Q: What surface of the target does this binder cover?

A: A patch of strands, helices and connecting loops on a purine catabolism PurC-like domain-containing protein from Pseudomonadota. It offers tryptophans, a tyrosine and smaller nonpolar side chains, mixed with polar and charged groups.

Q: Here are the sequences. The target, possibly one domain of the full protein: MPLRISDIVNLPELRTRIFAGSKGIHNTLSWAHVCELSDPTEWLGEGHLLMTTGIGIPKKPKVQAKYIERLSQAGLAGMMIGENMQAPEDLSALAEAAEKFNFPILMTEYGVPFASVTRAVYDAERQ

The starting design, an 85-residue minibinder: MKTNMEVMLEVSDDVIDILKERGSPLTEKELTKIFLDKWEARGRSAELFAQLMPYDFIEATAVGDPTAEDQIAFLENFKKQPRKR

The two are predicted to dock like this:
């Protein structure tokens, strides 16, 4: 049974919520990895969940929109932002682009290790 | 010229070989040292290693009291993920 973005939200130990792009919560995923590069598609691709502290998220609205467009067109399943870490204060353009492309953006509570998410995705794919 | 991913896949192969030869798992600290040493031996910086955030990946490799076989399987799964060439 393929793992979906909604399954991550439904694992209570991951304390993860949908921030934007909820129409994409049924996207299937096979892998999750942290990447802080400005263009994460050099490291991640089809069916992957990008995880980030937010430090690589652009601050300018048009660049935020392009960042989401690029991730969506590369086939990523979605992205997860560590809450209260390094993301820009204003993510309204990011969220708007996520809704446009049905690209799910999750927020995970501060203190949840990204390794726990990677492990959960790996364990689910082994079934 | 090799990409960062190609180098990381080579490093992962080195770690898999070490695990197969040992027959016992590596701790997170041992994995971190080996991954970084092999990465730097291929001319890549510790700063770039941190930007790609493989520490979370290394932590995941060691979680749950794995056997060497569990760690090998985890690394093999990382290697087989779809990627553009």
């Amino acid at each position: 049974m393929p793992l979906r973005i909604s399954d991550i939200v439904n694992l209570p130990e991951l304390r993860t919520r949908i921030f934007a792009g909820s129409k994409g919560i049924h996207n299937t995923l096979s892998w999750a990895h942290v990447c802080e590069l400005s263009d994460p598609t050099e490291w991640l691709g089809e069916g992957h969940l990008l995880m980030t502290t937010g430090i690589g998220i652009p601050k300018k609205p048009k660049v935020q929109a392009k960042y989401i467009e690029r991730l969506s067109q590369a086939g990523l399943a979605g992205m997860m932002i560590g809450e209260n870490m390094q993301a820009p204060e204003d993510l309204s353009a990011l969220a708007e682009a996520a809704e446009k492309f049905n690209f799910p953006i999750l927020m995970t509570e501060y203190g949840v290790p990204f390794a726990s998410v990677t492990r959960a995705v790996y364990d689910a794919e082994r079934q | 010229m090799k990409t960062n991913m190609e180098v990381m896949l080579e490093v992962s192969d080195d770690v898999i070989d070490i695990l197969k030869e040992r027959g016992s798992p590596l701790t997170e600290k041992e994995l971190t040292k080996i991954f970084l040493d092999k990465w730097e031996a291929r001319g890549r910086s510790a700063e770039l290693f941190a930007q790609l955030m493989p520490y979370d990946f290394i932590e995941a490799t060691a979680v749950g009291d794995p056997t060497a076989e569990d760690q090998i399987a985890f690394l093999e799964n990382f290697k087989k993920q779809p990627r553009k060439r």

How do they fit together?

A: Structures and outcomes alike are computed, so each verdict comes from a modelled interface and not an assay. Binder N4, M5 and M8 in helix 1, with L52 in helix 3, gather around target W43. Helix 4 runs past target W31, H33 and V34 and the target helix bearing F114 to R119. Helix 5 meets target S30, W31 and Y122. Each step is compared with the current lead, initially this design.

Q: For binding to the target, is the binder's M5K variant an upgrade or a downgrade?

A: A predicted downgrade, so the lead stays. Lysine lies against target W43 as methionine does, and binder V63 and F74 even gain contact with target R119. Putting a charge beside the ring may carry a cost, but the contacts alone don't explain the drop.

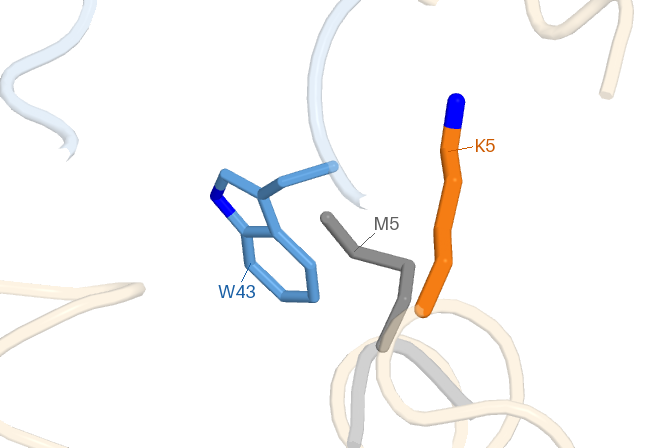
M5K beside target W43, with the old side chain gray, the new one orange and target residues blue. These views use one predicted model apiece and draw its polar contacts as dashes; only those that persist from model to model count as bonds in the text.

Q: Is L52Y bad news for binding?

A: Yes, predicted binding suffers badly. Leucine nestles against target L37 and W43, whereas the tyrosine variant cannot be placed reliably on the target. The longer, rigid side chain probably doesn't fit there.

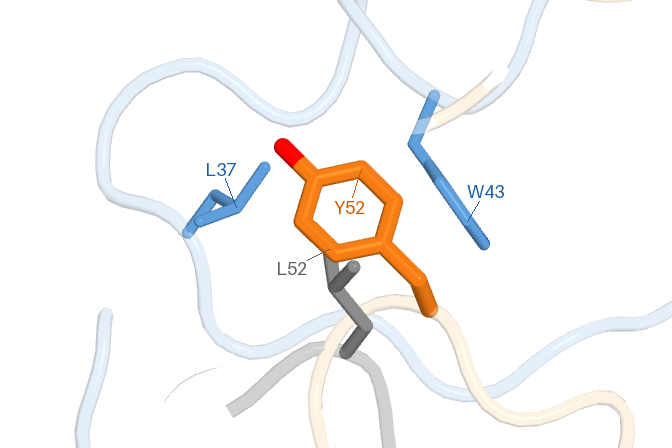
L52Y laid onto the earlier design's pose, with target L37 and W43.

Q: What happens to binding when the binder carries Q81F?

A: It is expected to deteriorate sharply. In helix 5, glutamine hydrogen-bonds to target S30 and rests on target W31. Phenylalanine cannot make that bond and adds bulk, either of which may explain why no trustworthy arrangement emerges.

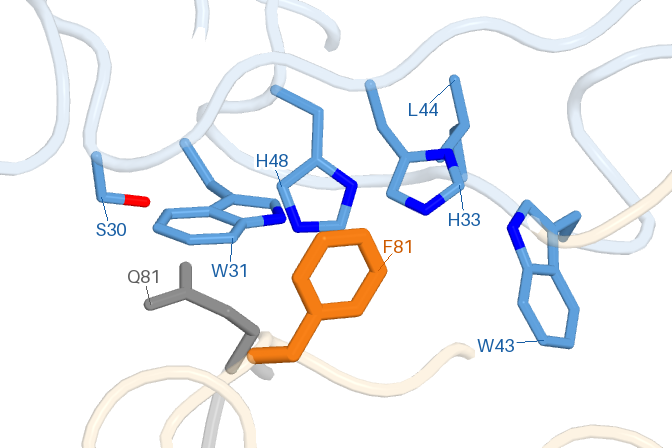
Q81F among target S30, W31, H33, W43, L44 and H48.

Q: Is N77V with Q81Y an upgrade or a downgrade?

A: A large computed downgrade, leaving the binder's position uncertain. Both N77's contact with target Y122 and Q81's bond to target S30 are at stake. The previous step casts suspicion on a ring at 81, but this pair doesn't separate the changes.

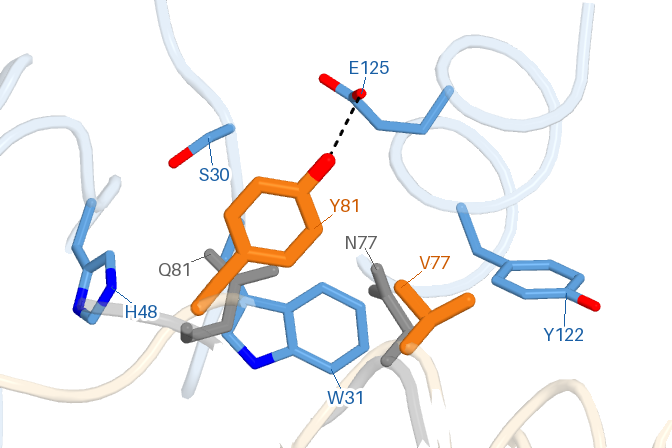
N77V and Q81Y with target S30, W31, H48, Y122 and E125.

Q: Is M5F plus F57L good or bad news?

A: Bad: predicted binding falls steeply. In the lead, M5 touches target W43, and F57 in helix 4 covers target W31 and H33. The variant has no dependable placement, and neither change can be blamed alone.

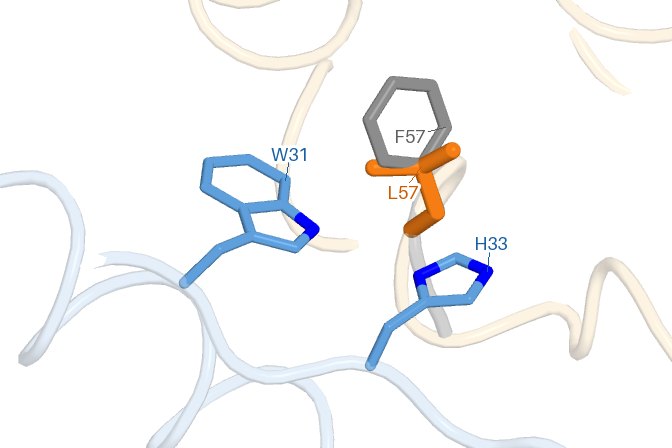
F57L beside target W31 and H33.

Q: What happens with F74D?

A: Modelled binding deteriorates greatly, and the way the proteins meet becomes unclear. F74 in helix 5 lies against target W31 and Y122. Aspartate is short, charged and costly to remove from water, so it is probably a poor partner for those rings.

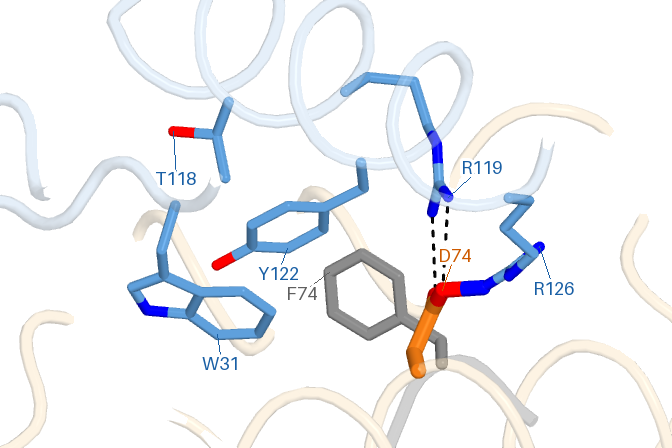
F74D with target W31, T118, R119, Y122 and R126.

Q: Is M53G an upgrade or a downgrade?

A: A predicted upgrade, and it becomes the current lead. In the loop between helices 3 and 4, methionine leans on target V34 and E36. Glycine only grazes target H33 and V34, but the backbone of binder L52 gains a hydrogen bond to target W43. Removing the side chain seems to let the backbone settle closer.

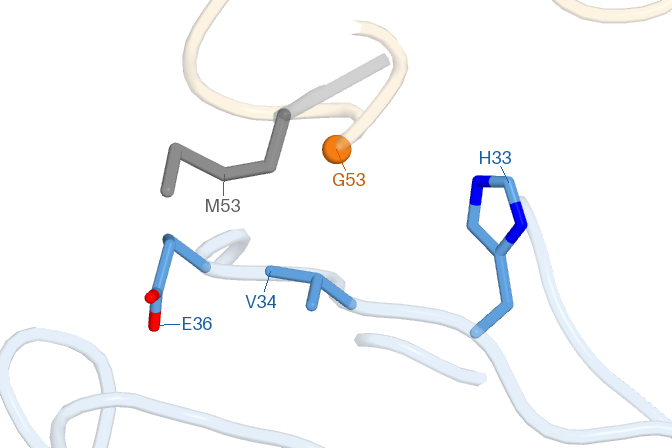
M53G near target H33, V34 and E36.

Q: On that lead, is V63A with P82L bad news?

A: No, good news: predicted binding rises, and both changes carry forward. Loop position 63 just brushes target R119 either way. In helix 5, proline skims target S30, E46 and H48, while leucine sits against target W43. Binder G53 also gains a backbone-to-backbone hydrogen bond with target V34, binder F78 meets target H33, and binder K84 bonds to target S30. Leucine suits a helix better than proline and may help, though its share isn't isolated.

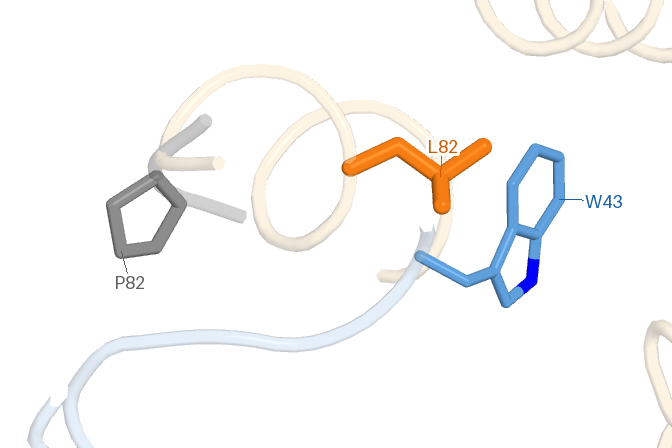
P82L beside target W43, with the old binder laid onto the new pose.

Q: What happens when this lead carries M5K?

A: Binding is expected to stay level, so the change isn't kept. Either residue contacts target W43. Binder N4 gains contact with that ring, while binder R85 loses its hold on target T41, W43 and L44. The earlier penalty for this change apparently depends on the surrounding design.

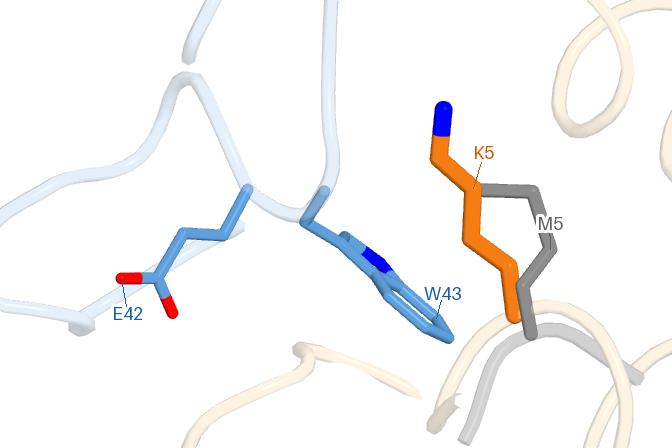
M5K with target E42 and W43.

Q: Is N77Y an upgrade or a downgrade?

A: Neither; a predicted sideways move, and the lead stands. Asparagine touches target Y122. Tyrosine adds target W31 and E125 and a hydrogen bond to the backbone of target S30. However, binder F57 and F74 lose target W31, and binder F78 loses target H33, so gains and losses may cancel.

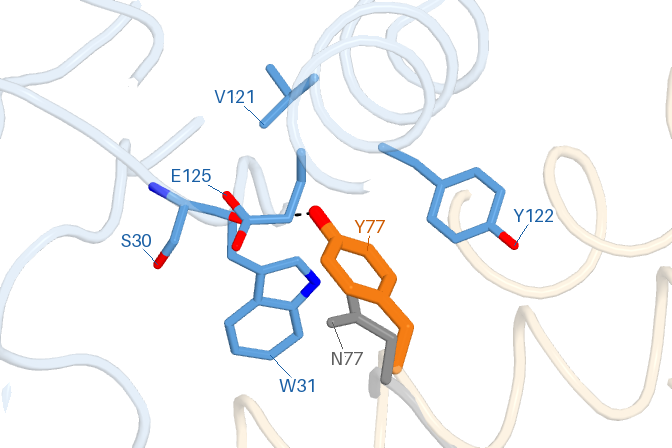
N77Y among target S30, W31, V121, Y122 and E125.

Q: Is R85K bad news for binding?

A: No, the prediction is neutral, and arginine stays. At the binder's tail, both residues hydrogen-bond to the backbone of target T41 and lie along target E42, W43 and L44. Either long, positive side chain seems adequate.

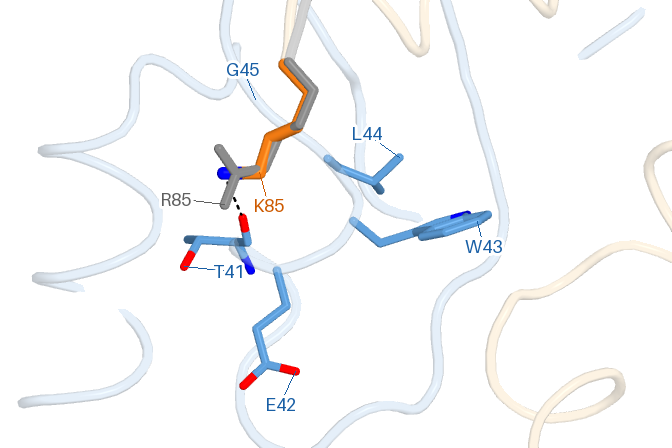
R85K with target T41, E42, W43, L44 and G45.

Q: What does M8R do to binding?

A: It deteriorates markedly in the prediction. Arginine keeps methionine's contact with target W43 and adds a hydrogen bond to target H33. But binder L52 loses its backbone bonds to target H33 and W43, as does binder G53 to target V34. The arginine may be displacing that stretch of backbone.

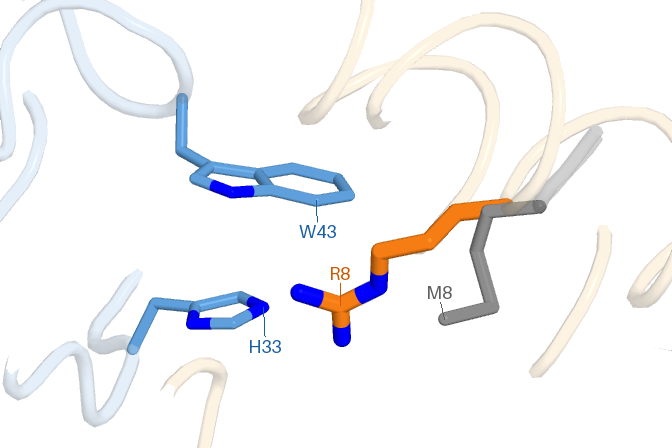
M8R beside target H33 and W43.

Q: Is E59D with F78V an upgrade or a downgrade?

A: Neither, as computed, so the lead is unchanged. Both acids at 59 touch target A115, while valine at 78 keeps target W31 but gives up target H33. Binder G53 loses its bond to target V34, and binder D56 gains hydrogen bonds to target T118 and the backbone of target A115, perhaps in compensation.

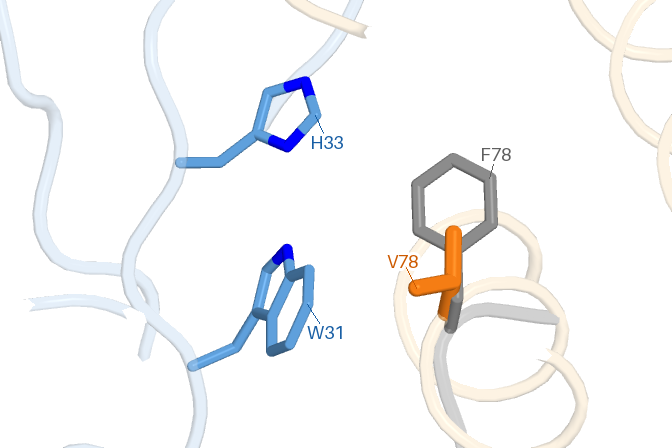
F78V beside target W31 and H33.

Q: Is D56L good or bad news?

A: Bad: predicted binding suffers heavily. Leucine in helix 4 touches target V34 and F114 just as aspartate does, yet binder G53 loses its backbone bond to target V34. Aspartate may help shape the nearby loop, so nonpolar neighbours don't necessarily call for a nonpolar residue.

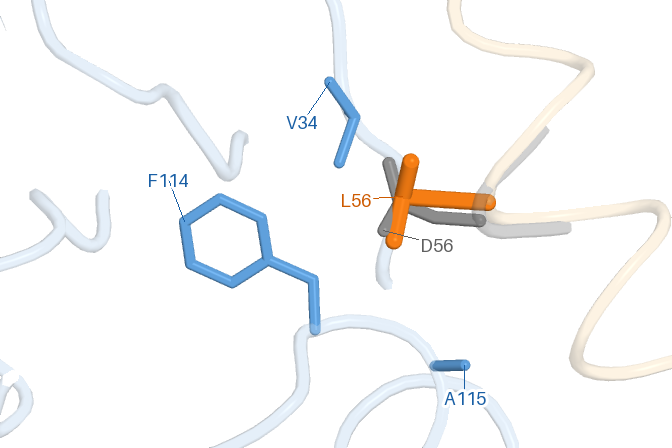
D56L with target V34, F114 and A115.

Q: What happens with N4A and N77L together?

A: Binding is expected to deteriorate. Position 4 hardly reaches target W43 before or after, and leucine at 77 adds target W31 and E125 to the existing contact with target Y122. These contacts don't account for the decline or show which change causes it.

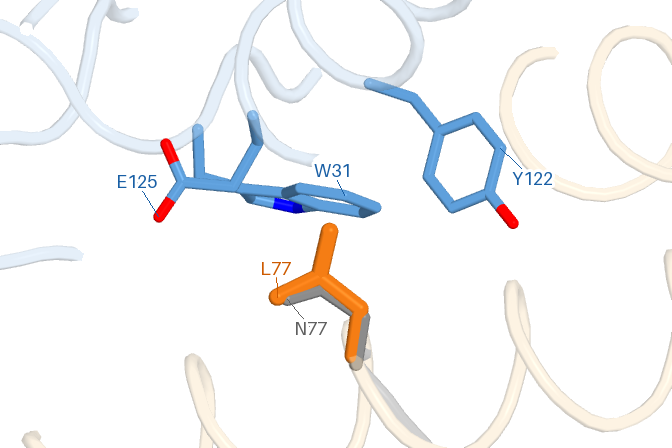
N77L with target W31, Y122 and E125.

Q: Is F74L an upgrade or a downgrade?

A: A sideways move in the model, and phenylalanine stays. Leucine keeps target Y122 but lets go of target W31, and binder Q81 no longer rests against target S30. Set beside F74D, this suggests that nonpolar character matters more here than the ring.

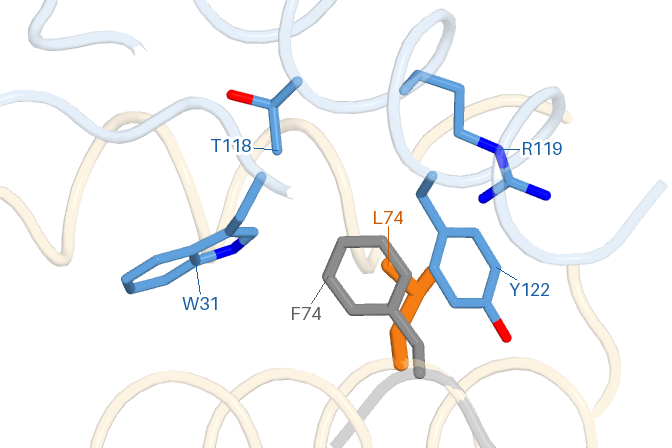
F74L with target W31, T118, R119 and Y122.

Q: Is P54M bad news for binding?

A: No, predicted binding rises, making this the current lead. Proline at the start of helix 4 has no consistent contact with the target, and methionine only brushes target H33 and W43. Such faint contact explains little; freeing the backbone beside binder G53 is one possible reason.

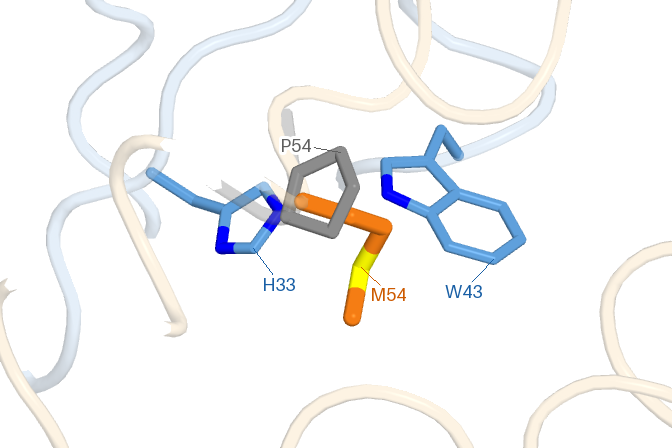
P54M near target H33 and W43.

Q: What happens when the binder carries G53I and Q81L?

A: Computed binding deteriorates severely. Isoleucine touches target V34 and E36 but lacks glycine's backbone bond to target V34. Leucine keeps target W31 but forfeits glutamine's hydrogen bonds to target S30 and H48. Binder L52, D56 and F78 also lose interactions. Earlier steps make both changes suspect.

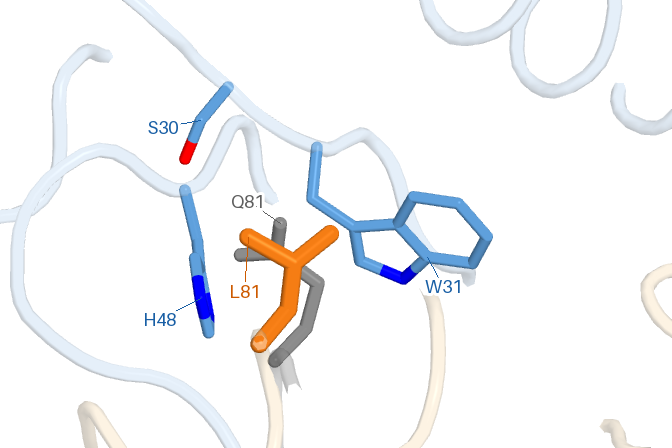
Q81L with target S30, W31 and H48.

Q: Is F57L alone an upgrade or a downgrade?

A: Neither; predicted binding holds, and the lead stays. Leucine covers target W31 and H33 as phenylalanine does, though binder F74 slips off target R119 and binder Q81 sits less snugly on target S30. This points toward M5F in the earlier pairing, tentatively, since the background differs.

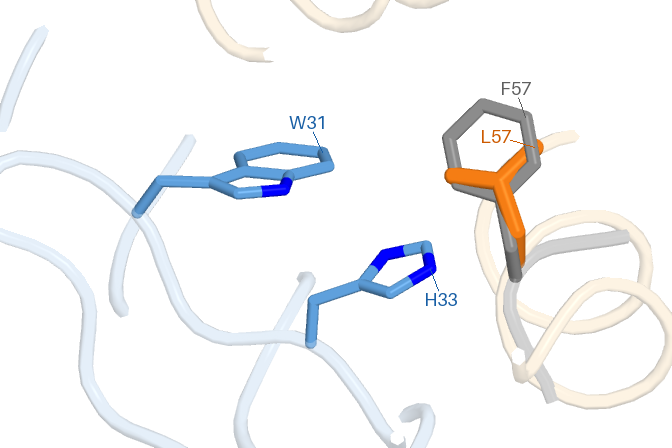
F57L with target W31 and H33.

Q: Which design ranks best overall?

A: The one carrying M53G, P54M, V63A and P82L. It ranks far above the start, with a confidently predicted interface.

Its sequence: MKTNMEVMLEVSDDVIDILKERGSPLTEKELTKIFLDKWEARGRSAELFAQLGMYDFIEATAAGDPTAEDQIAFLENFKKQLRKR

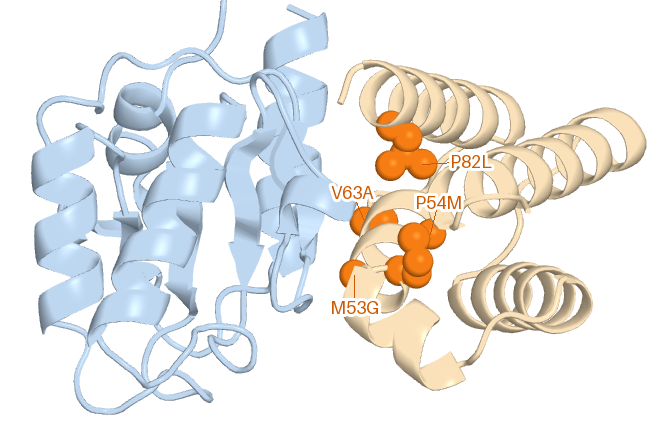
The whole final complex, with the target pale blue, the binder pale orange and side chains that differ from the start as orange spheres.

Q: So what does this target want from a binder?

A: The predictions favor nonpolar cover for its rings: binder M8, L52 and L82 around target W43, and binder F57, F74 and F78 around target W31. Leucine can stand in at 57 or 74.

They also favor a close backbone approach, with binder G53 bonding to target V34 and binder L52 to target H33 and W43, and methionine over proline at 54. Among the binder's polar positions, they support aspartate at 56, glutamine at 81 to bond with target S30 and H48, and either arginine or lysine at 85.

They argue against tyrosine at 52, arginine at 8, leucine at 56, aspartate at 74, and probably bulk at 53 or any nonpolar replacement at 81. An added side-chain contact is unlikely to pay if it costs the backbone hydrogen bonds around binder G53.